# Mutating a minibinder against a Mor transcription activator family protein

The target, a Mor transcription activator family protein from Sphingobacteriaceae: MPVSKIKSNIEIINELKSTGALKSLVQCGLFPAKVVYHREIYFYVDAKVEAGEKKSHAVREAAIQFNIDERNIYRILKSFSSKFLYIYE

The starting design, a 70-residue minibinder: MSRKARELNRTLKRDLRKAGLSKELASEYASLVISFAENIIPKFSDKQVKKAKRGLKIVARQIARKVLSQ

Folding the sequences together gives this model.
């Protein structure tokens, strides 16, 4: 089973962003505006972890940067890392 | 998938096909978009469904332009 057929929520959002459709989907009400904000939080944490920072520290820094509770940041990370099921099979 | 979600899926798939995507790609992109929004769509009023359908025409062109240019 090819892994490329299973997409996480962040992979879907990034693809829609690259097409320009993400903004349009928010404007027409299909996607909540907070998806854009949550994507920024996800990338902020991901960039720090990719650079070698400990995840717990990156989350704490993100909580300060975005003025949001650490528990909510962990919830955002888990939500965006989740995989969609195959929709066509 | 709810009745409203199925309607929006069919709408987006049709618009993607009109914009030039194959049946398979149109189905795949429509499923990706609508499945991501599946939890909120059942709460839509009829007015919100109509607004979404108008927005999906734009979304279809954006997706098709990017996909077909590659």
């Amino acid at each position: 089973m090819p892994v490329s057929k299973i997409k996480s929520n962040i992979e879907i959002i990034n693809e829609l962003k690259s097409t320009g459709a993400l903004k349009s989907l928010v404007q027409c009400g299909l996607f909540p505006a907070k998806v854009v904000y949550h994507r920024e939080i996800y990338f902020y944490v991901d960039a720090k972890v990719e650079a070698g920072e400990k995840k717990s520290h990156a989350v704490r820094e993100a909580a300060i940067q975005f003025n949001i509770d650490e528990r909510n940041i962990y919830r955002i990370l888990k939500s965006f890392s989740s995989k969609f099921l195959y929709i066509y099979e | 998938m709810s009745r409203k979600a199925r309607e929006l899926n069919r709408t987006l798939k049709r618009d993607l096909r009109k914009a030039g995507l194959s049946k398979e790609l149109a189905s795949e992109y429509a499923s990706l978009v609508i499945s991501f929004a599946e939890n909120i769509i059942p709460k839509f009023s009829d007015k919100q469904v109509k607004k979404a359908k108008r927005g999906l025409k734009i979304v279809a062109r954006q997706i098709a332009r990017k996909v077909l240019s590659q």

The site is a largely hydrophobic surface with polar edges. Binder helix 2 lies across target Ile12, Ile13, Leu25, Phe31 and Phe84, beside the charged Lys7 and Glu15. Binder helix 3 follows the target from Ser18 to Cys28, and both helices and the loop between them gather around target Leu30.

All structures and binding effects here are computational estimates that only experiments could confirm. Each round mutates the parent sequence, meaning the best design so far.

## 1. p.Phe36Val

Binder Phe36, in helix 2, contacts target Asn9, Ile13, Phe31 and Phe84. With valine, predicted binding is essentially unchanged. The smaller side chain keeps only target Phe31 from that set and adds Tyr88, while binder Gln62 gains target Ala21. These gains may offset the lost ring, and the starting design remains the parent sequence.

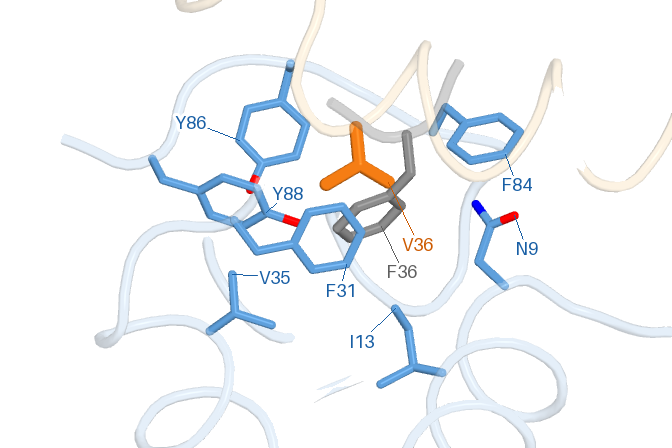
The p.Phe36Val site is shown with the old side chain in gray, the new in orange, and target residues including Ile13, Phe31 and Phe84 in blue. In every panel, a dashed line is a polar contact in that particular model; the description keeps to bonds found in a majority of the models.

## 2. p.Glu28Asp

Binder Glu28, in helix 2, has no consistent target contact. Shortening it to aspartate is neutral in the calculation and is not kept. The binder shifts and Asp28 only grazes target Tyr86, so the same charge on a shorter arm appears to add little.

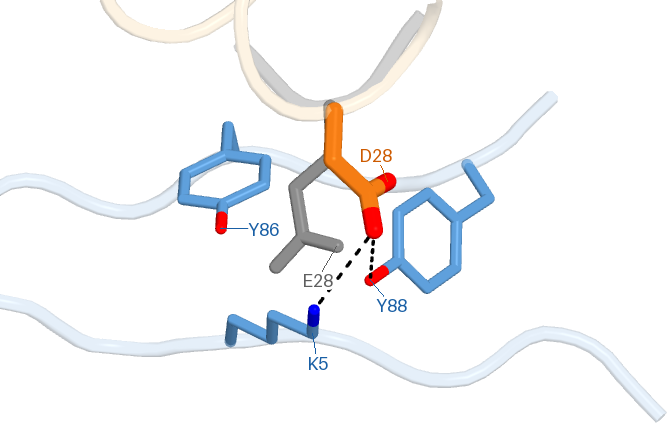
The p.Glu28Asp site appears with target Lys5, Tyr86 and Tyr88.

## 3. p.Ala37Ser

Binder Ala37, in helix 2, rests against target Leu30. Predicted binding stays level, so alanine remains. In a shifted pose, serine keeps that contact and hydrogen-bonds to the Leu30 backbone. The bond may simply repay the cost of removing water from the hydroxyl.

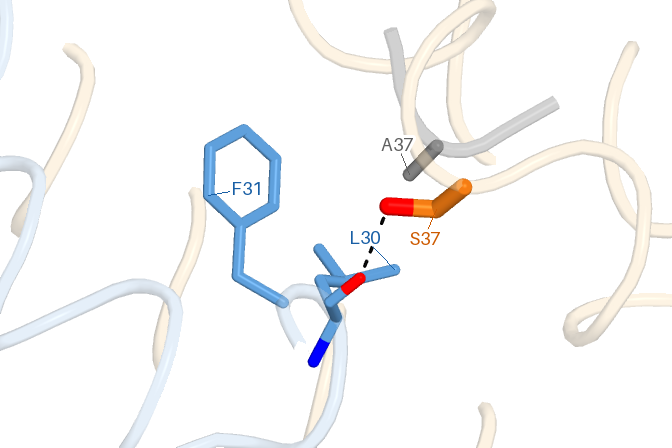
Target Leu30 and Phe31 are drawn beside p.Ala37Ser.

## 4. p.Lys51Gly

Binder Lys51, in helix 3, hydrogen-bonds to the backbone of target Gln27 and lies against Cys28. The calculation is indifferent to glycine, which is not adopted. The bond disappears and only a faint Cys28 contact survives, suggesting that the lysine contributes little overall.

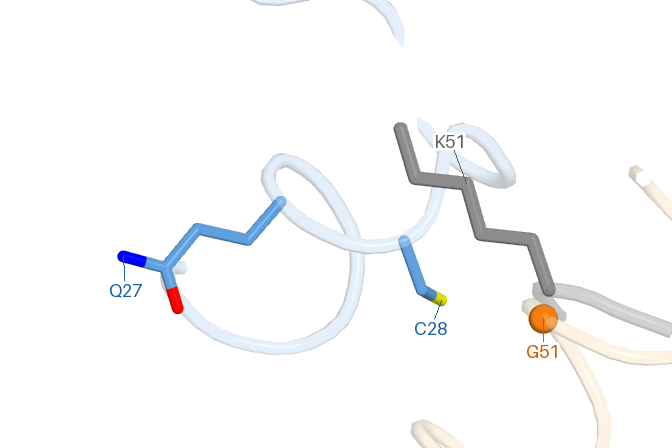
The view shows p.Lys51Gly with target Gln27 and Cys28.

## 5. p.Ala30Val

Binder Ala30, in helix 2, makes no lasting contact with the target. Valine leaves predicted binding about the same, and the parent sequence stands. It also finds no partner, although the pose shifts and binder Leu32 gains target Asn9 and Ile13. The position seems to lie outside the interface.

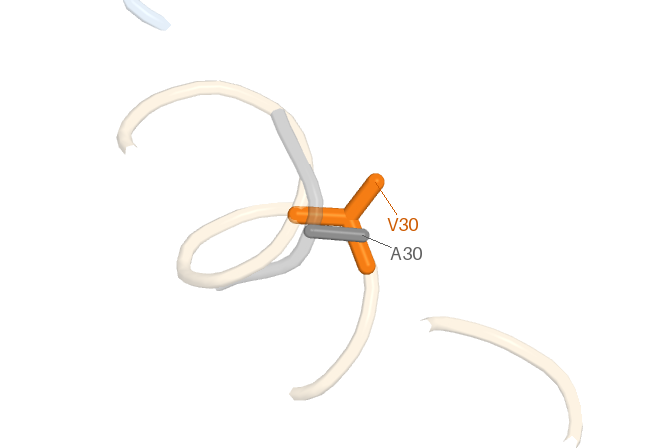
For p.Ala30Val, the old binder is laid onto the new pose, with no target residue near enough to draw.

## 6. p.Phe36Asn

A polar amide replaces the binder ring that meets target Asn9, Ile13, Phe31 and Phe84. Predicted binding hardly moves, and phenylalanine stays. Asn36 retains only target Phe31, while binder Glu28 and Gln62 pick up target Val3 and Thr19, respectively. The contacts do not fully explain this tolerance.

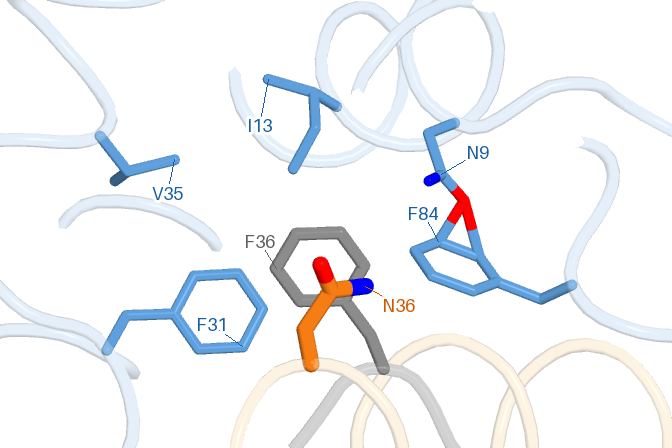
The p.Phe36Asn site is drawn with target Asn9, Ile13, Phe31 and Phe84.

## 7. p.Ala52Ser

Binder Ala52, in helix 3, touches target Leu30. Serine is neither favored nor disfavored by the calculation and is set aside. It preserves that contact and hydrogen-bonds to the backbone of target Cys28. As in round 3, burying a hydroxyl may cost what the bond returns.

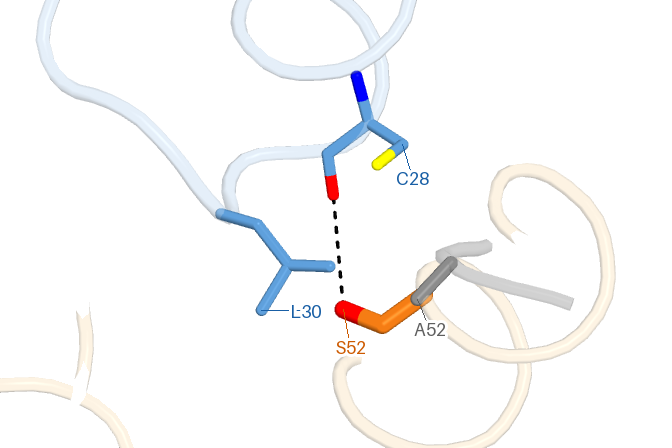
Target Cys28 and Leu30 accompany p.Ala52Ser.

## 8. p.Val59Asn

Binder Val59, in helix 3, sits against target Ala21, Ser24 and Leu25. With asparagine, predicted binding is far weaker, and the mutation is discarded. The binder can no longer be placed reliably, so its new contacts are unknown. A polar amide is probably ill suited to this mostly nonpolar patch.

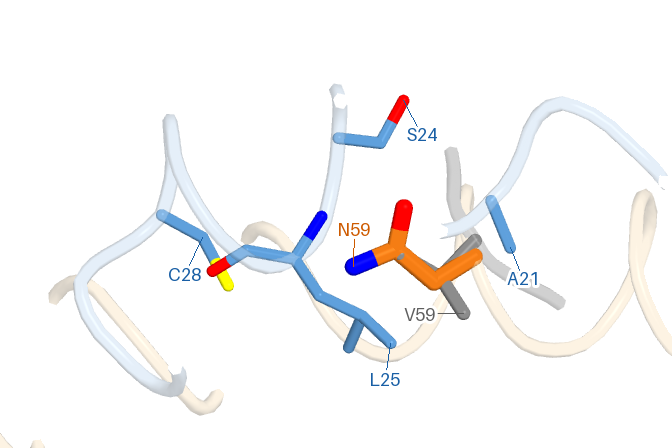
The p.Val59Asn site appears with target Ala21, Ser24, Leu25 and Cys28.

## 9. p.Val59Leu

Leucine puts a larger hydrophobic group where binder Val59 meets target Ala21, Ser24 and Leu25. It is strongly disfavored by the calculation, so valine stays. Again no trustworthy pose emerges. Together, the two substitutions suggest that the position needs valine's compact shape as well as its hydrophobicity.

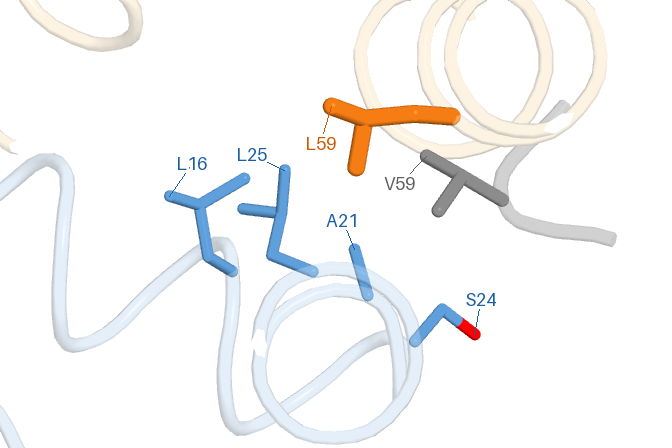
Target Leu16, Ala21, Ser24 and Leu25 are shown around p.Val59Leu.

## 10. p.Ser31Ala/p.Leu32Met

In binder helix 2, Ser31 has no stable target contact and Leu32 touches target Lys7 and Ile12. Predicted binding is stronger, and the double mutant becomes the parent sequence. Ala31 brushes target Tyr86, and Met32 keeps leucine's partners. Binder Glu28 gains a salt bridge to target Lys5 and a hydrogen bond to Tyr88. Alanine's helix preference and methionine's flexibility may help this segment settle, but their contributions cannot be separated.

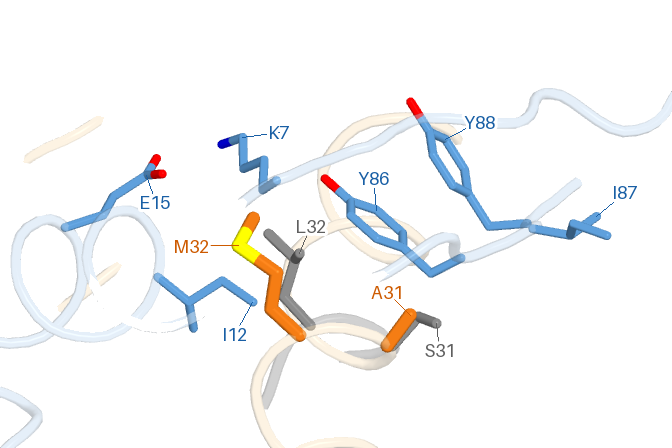
The p.Ser31Ala/p.Leu32Met pair appears with target Lys7, Ile12, Tyr86 and Tyr88.

## 11. p.Phe36Met

Binder Phe36 now contacts target Asn9, Ile13 and Phe31. Methionine gives comparable predicted binding and is not carried forward. It keeps those partners and adds target Ile12, apparently doing much the same job as the ring.

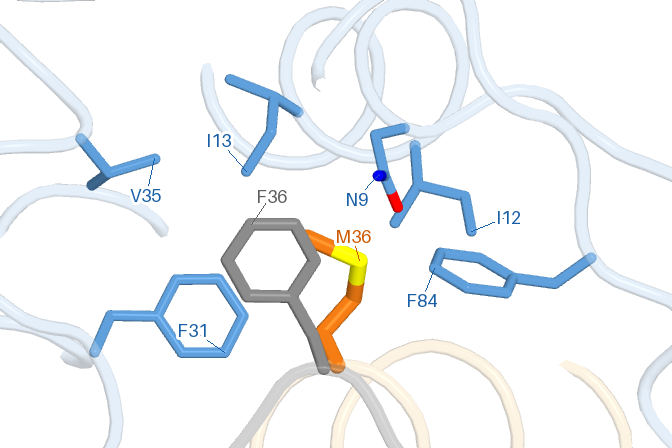
The view shows p.Phe36Met with target Asn9, Ile12, Ile13 and Phe31.

## 12. p.Gly55Tyr

Binder Gly55, in helix 3, has only marginal contact with target Cys28. Tyrosine makes no appreciable difference to predicted binding, so glycine remains. The ring reaches target Ser24, Gln27 and Cys28, but binder Lys51 loses Cys28 and binder Val59 loses Ser24. The new packing seems to replace that of its neighbors.

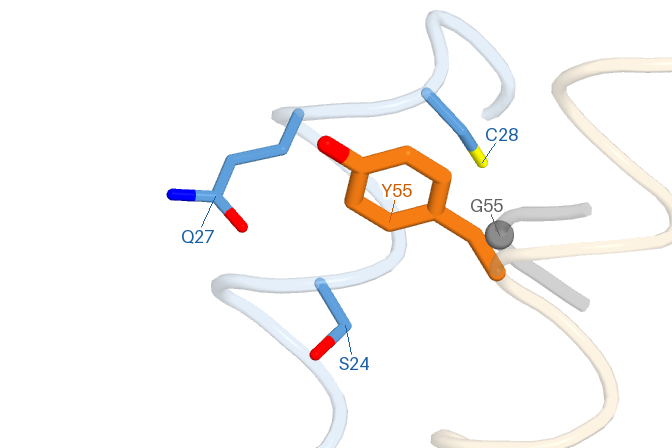
Target Ser24, Gln27 and Cys28 are drawn with p.Gly55Tyr.

## 13. p.Tyr29Lys

Binder Tyr29, in helix 2, lies against target Glu15 and hydrogen-bonds to it. Lysine is favored by the calculation and enters the parent sequence. It forms a salt bridge with Glu15, an attraction that probably outweighs repulsion from nearby target Lys7. Binder Met32 also gains target Leu16, and binder Phe36 regains target Phe84, though some other contacts lapse.

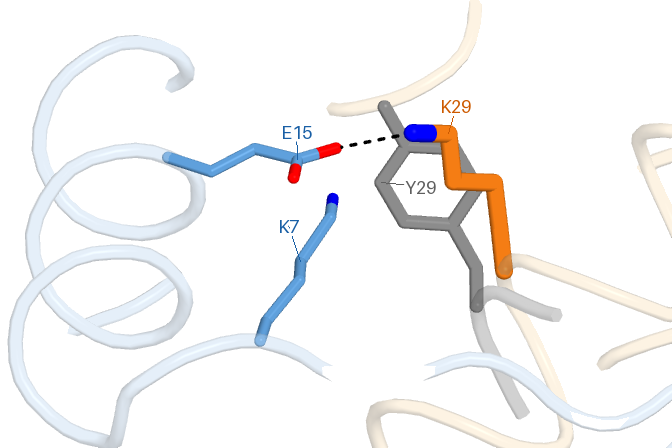
The p.Tyr29Lys site is shown with target Lys7 and Glu15.

## 14. p.Met32Ile/p.Phe36Val

Binder Met32 contacts target Ile12, Glu15, Leu16 and Tyr86, while binder Phe36 contacts target Asn9, Ile12, Ile13, Phe31 and Phe84. Predicted binding is much weaker with the pair, which is dropped. Ile32 loses target Glu15 and Leu16, and Val36 loses target Asn9 and Ile13. Two shorter, beta-branched residues may underfill the interface and suit the helix poorly. The neutral result of round 1 casts suspicion on Ile32, but it comes from a different parent sequence and cannot settle the cause.

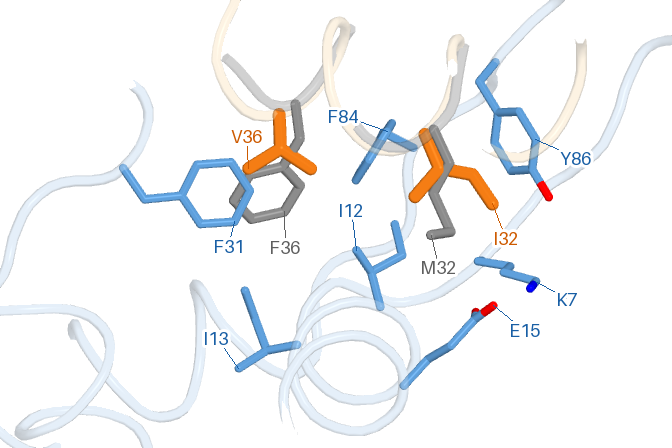
The p.Met32Ile/p.Phe36Val pair appears with target Ile12, Ile13, Glu15, Phe31, Phe84 and Tyr86.

## 15. p.Ala31Lys

Binder Ala31 now rests on target Tyr88. Lysine is heavily disfavored by the calculation, and alanine stays. Lys31 gives up that contact and merely skims target Phe84. Binder Ser27, Met32 and Phe36 lose target Tyr88, Tyr86 and Ile12, respectively. A long, charged side chain likely disturbs the close approach of the target's strand.

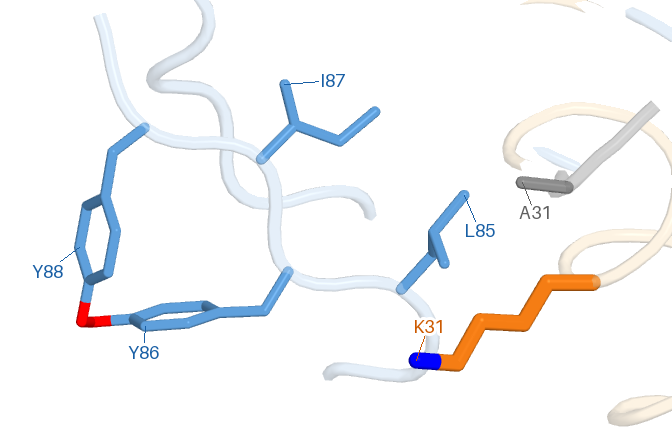
Target Leu85, Tyr86, Ile87 and Tyr88 are drawn beside p.Ala31Lys.

## 16. p.Ala31Thr/p.Met32Ser

Binder Ala31 touches target Tyr88, and binder Met32 spans target Ile12, Glu15, Leu16 and Tyr86. Replacing both makes predicted binding far weaker, so neither mutation is kept. Thr31 has no persistent partner, Ser32 holds only target Ile12, and binder Phe36 loses target Ile12 and Phe84. Reduced hydrophobic packing is the likely cause, though each mutation's share is unknown.

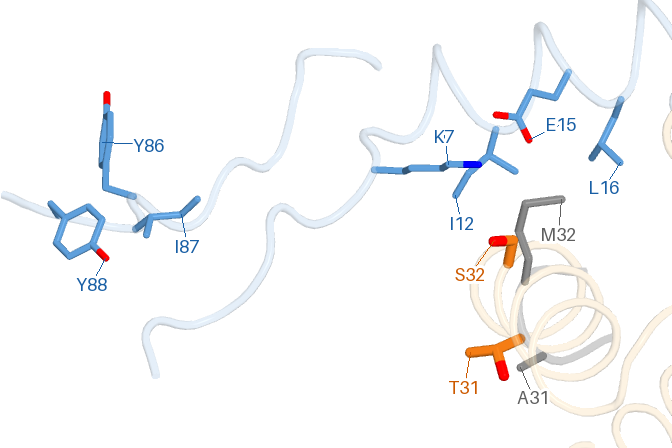
The view shows p.Ala31Thr/p.Met32Ser with target Ile12, Glu15, Leu16, Tyr86 and Tyr88.

## 17. p.Glu24Arg

Binder Glu24, in helix 2, makes glancing contact with target Tyr88. After the charge reversal, predicted binding is weaker, and glutamate is retained. Arginine touches the same tyrosine just as lightly, so the contacts offer no explanation. Longer-range repulsion from target Lys5 and Lys7 is one possibility.

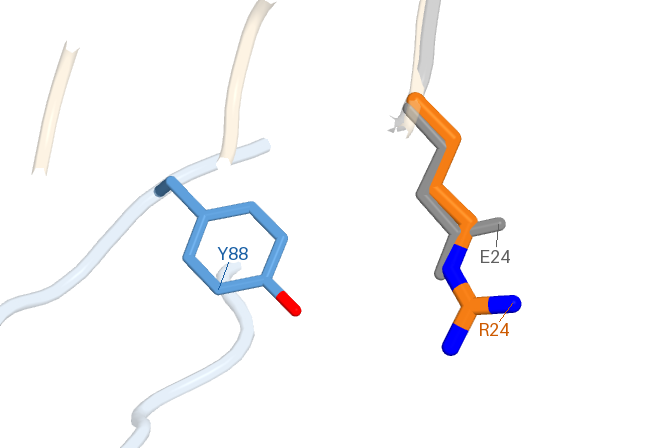
The p.Glu24Arg site appears with target Tyr88.

## 18. p.Ile40Arg

Binder Ile40, at the end of helix 2, scarcely reaches target Leu30. Arginine gives stronger predicted binding and joins the parent sequence. It lies against target Pro32, while binder Glu28 gains a hydrogen bond to target Tyr86 and binder Met32 regains target Lys7. Arg40 shows no salt bridge, so its benefit may come from reach more than charge.

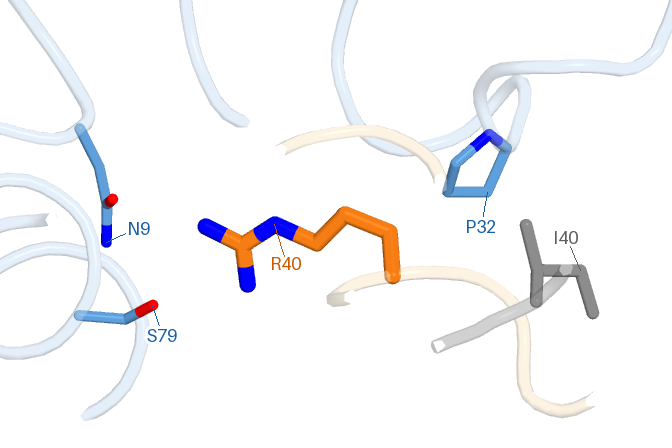
The p.Ile40Arg site is shown with target Asn9, Pro32 and Ser79, with the old binder laid onto the new pose.

## 19. p.Ile58Leu

Binder Ile58, in helix 3, lightly contacts target Ser24. Predicted binding is much the same with leucine, and the parent sequence is unchanged. The contact stays faint, suggesting that branching matters little at this peripheral position.

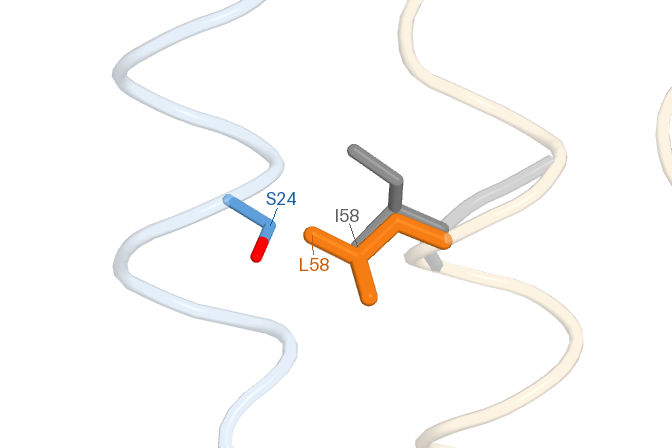
Target Ser24 is drawn beside p.Ile58Leu.

## The final design

The best design is the parent sequence from round 18: MSRKARELNRTLKRDLRKAGLSKELASEKAAMVISFAENRIPKFSDKQVKKAKRGLKIVARQIARKVLSQ

It carries p.Tyr29Lys/p.Ser31Ala/p.Leu32Met/p.Ile40Arg. Its predicted binding is far stronger than that of the starting design, and its interface is modelled with confidence.

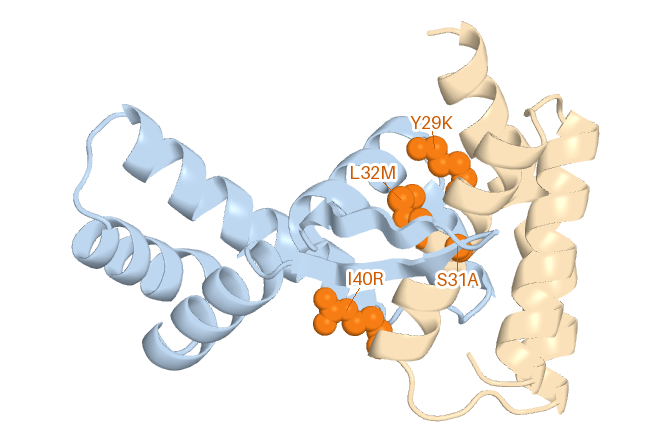
The whole final complex shows the target in pale blue, the binder in pale orange, and side chains that differ from the start as orange spheres.

## What the target wants from a binder

The predictions favor a helix 2 with a hydrophobic center and complementary charges at its edge. A small alanine at binder position 31 fits against target Tyr88, and a long, flexible methionine at 32 reaches target Ile12, Leu16 and Tyr86. Binder Phe36 covers target Ile13, Phe31 and Phe84, although each single replacement tried there is tolerated. At the edges, the calculation favors lysine at binder position 29, opposite target Glu15, and arginine at 40, against target Pro32. Binder Glu28 pairs with target Lys5 and Lys7 in the final model.

On helix 3, the predictions favor the compact, nonpolar Val59 against target Ser24 and Leu25. Binder Ala37, Ile41, Phe44, Ala52 and Leu56 form a nonpolar enclosure for target Leu30, where added serine hydrogen bonds bring no computed gain.

The changes to avoid in the binder, by these predictions, are asparagine or leucine at 59, lysine at 31, arginine at 24, and shortening Met32 together with placing a beta-branched residue at 31 or 36.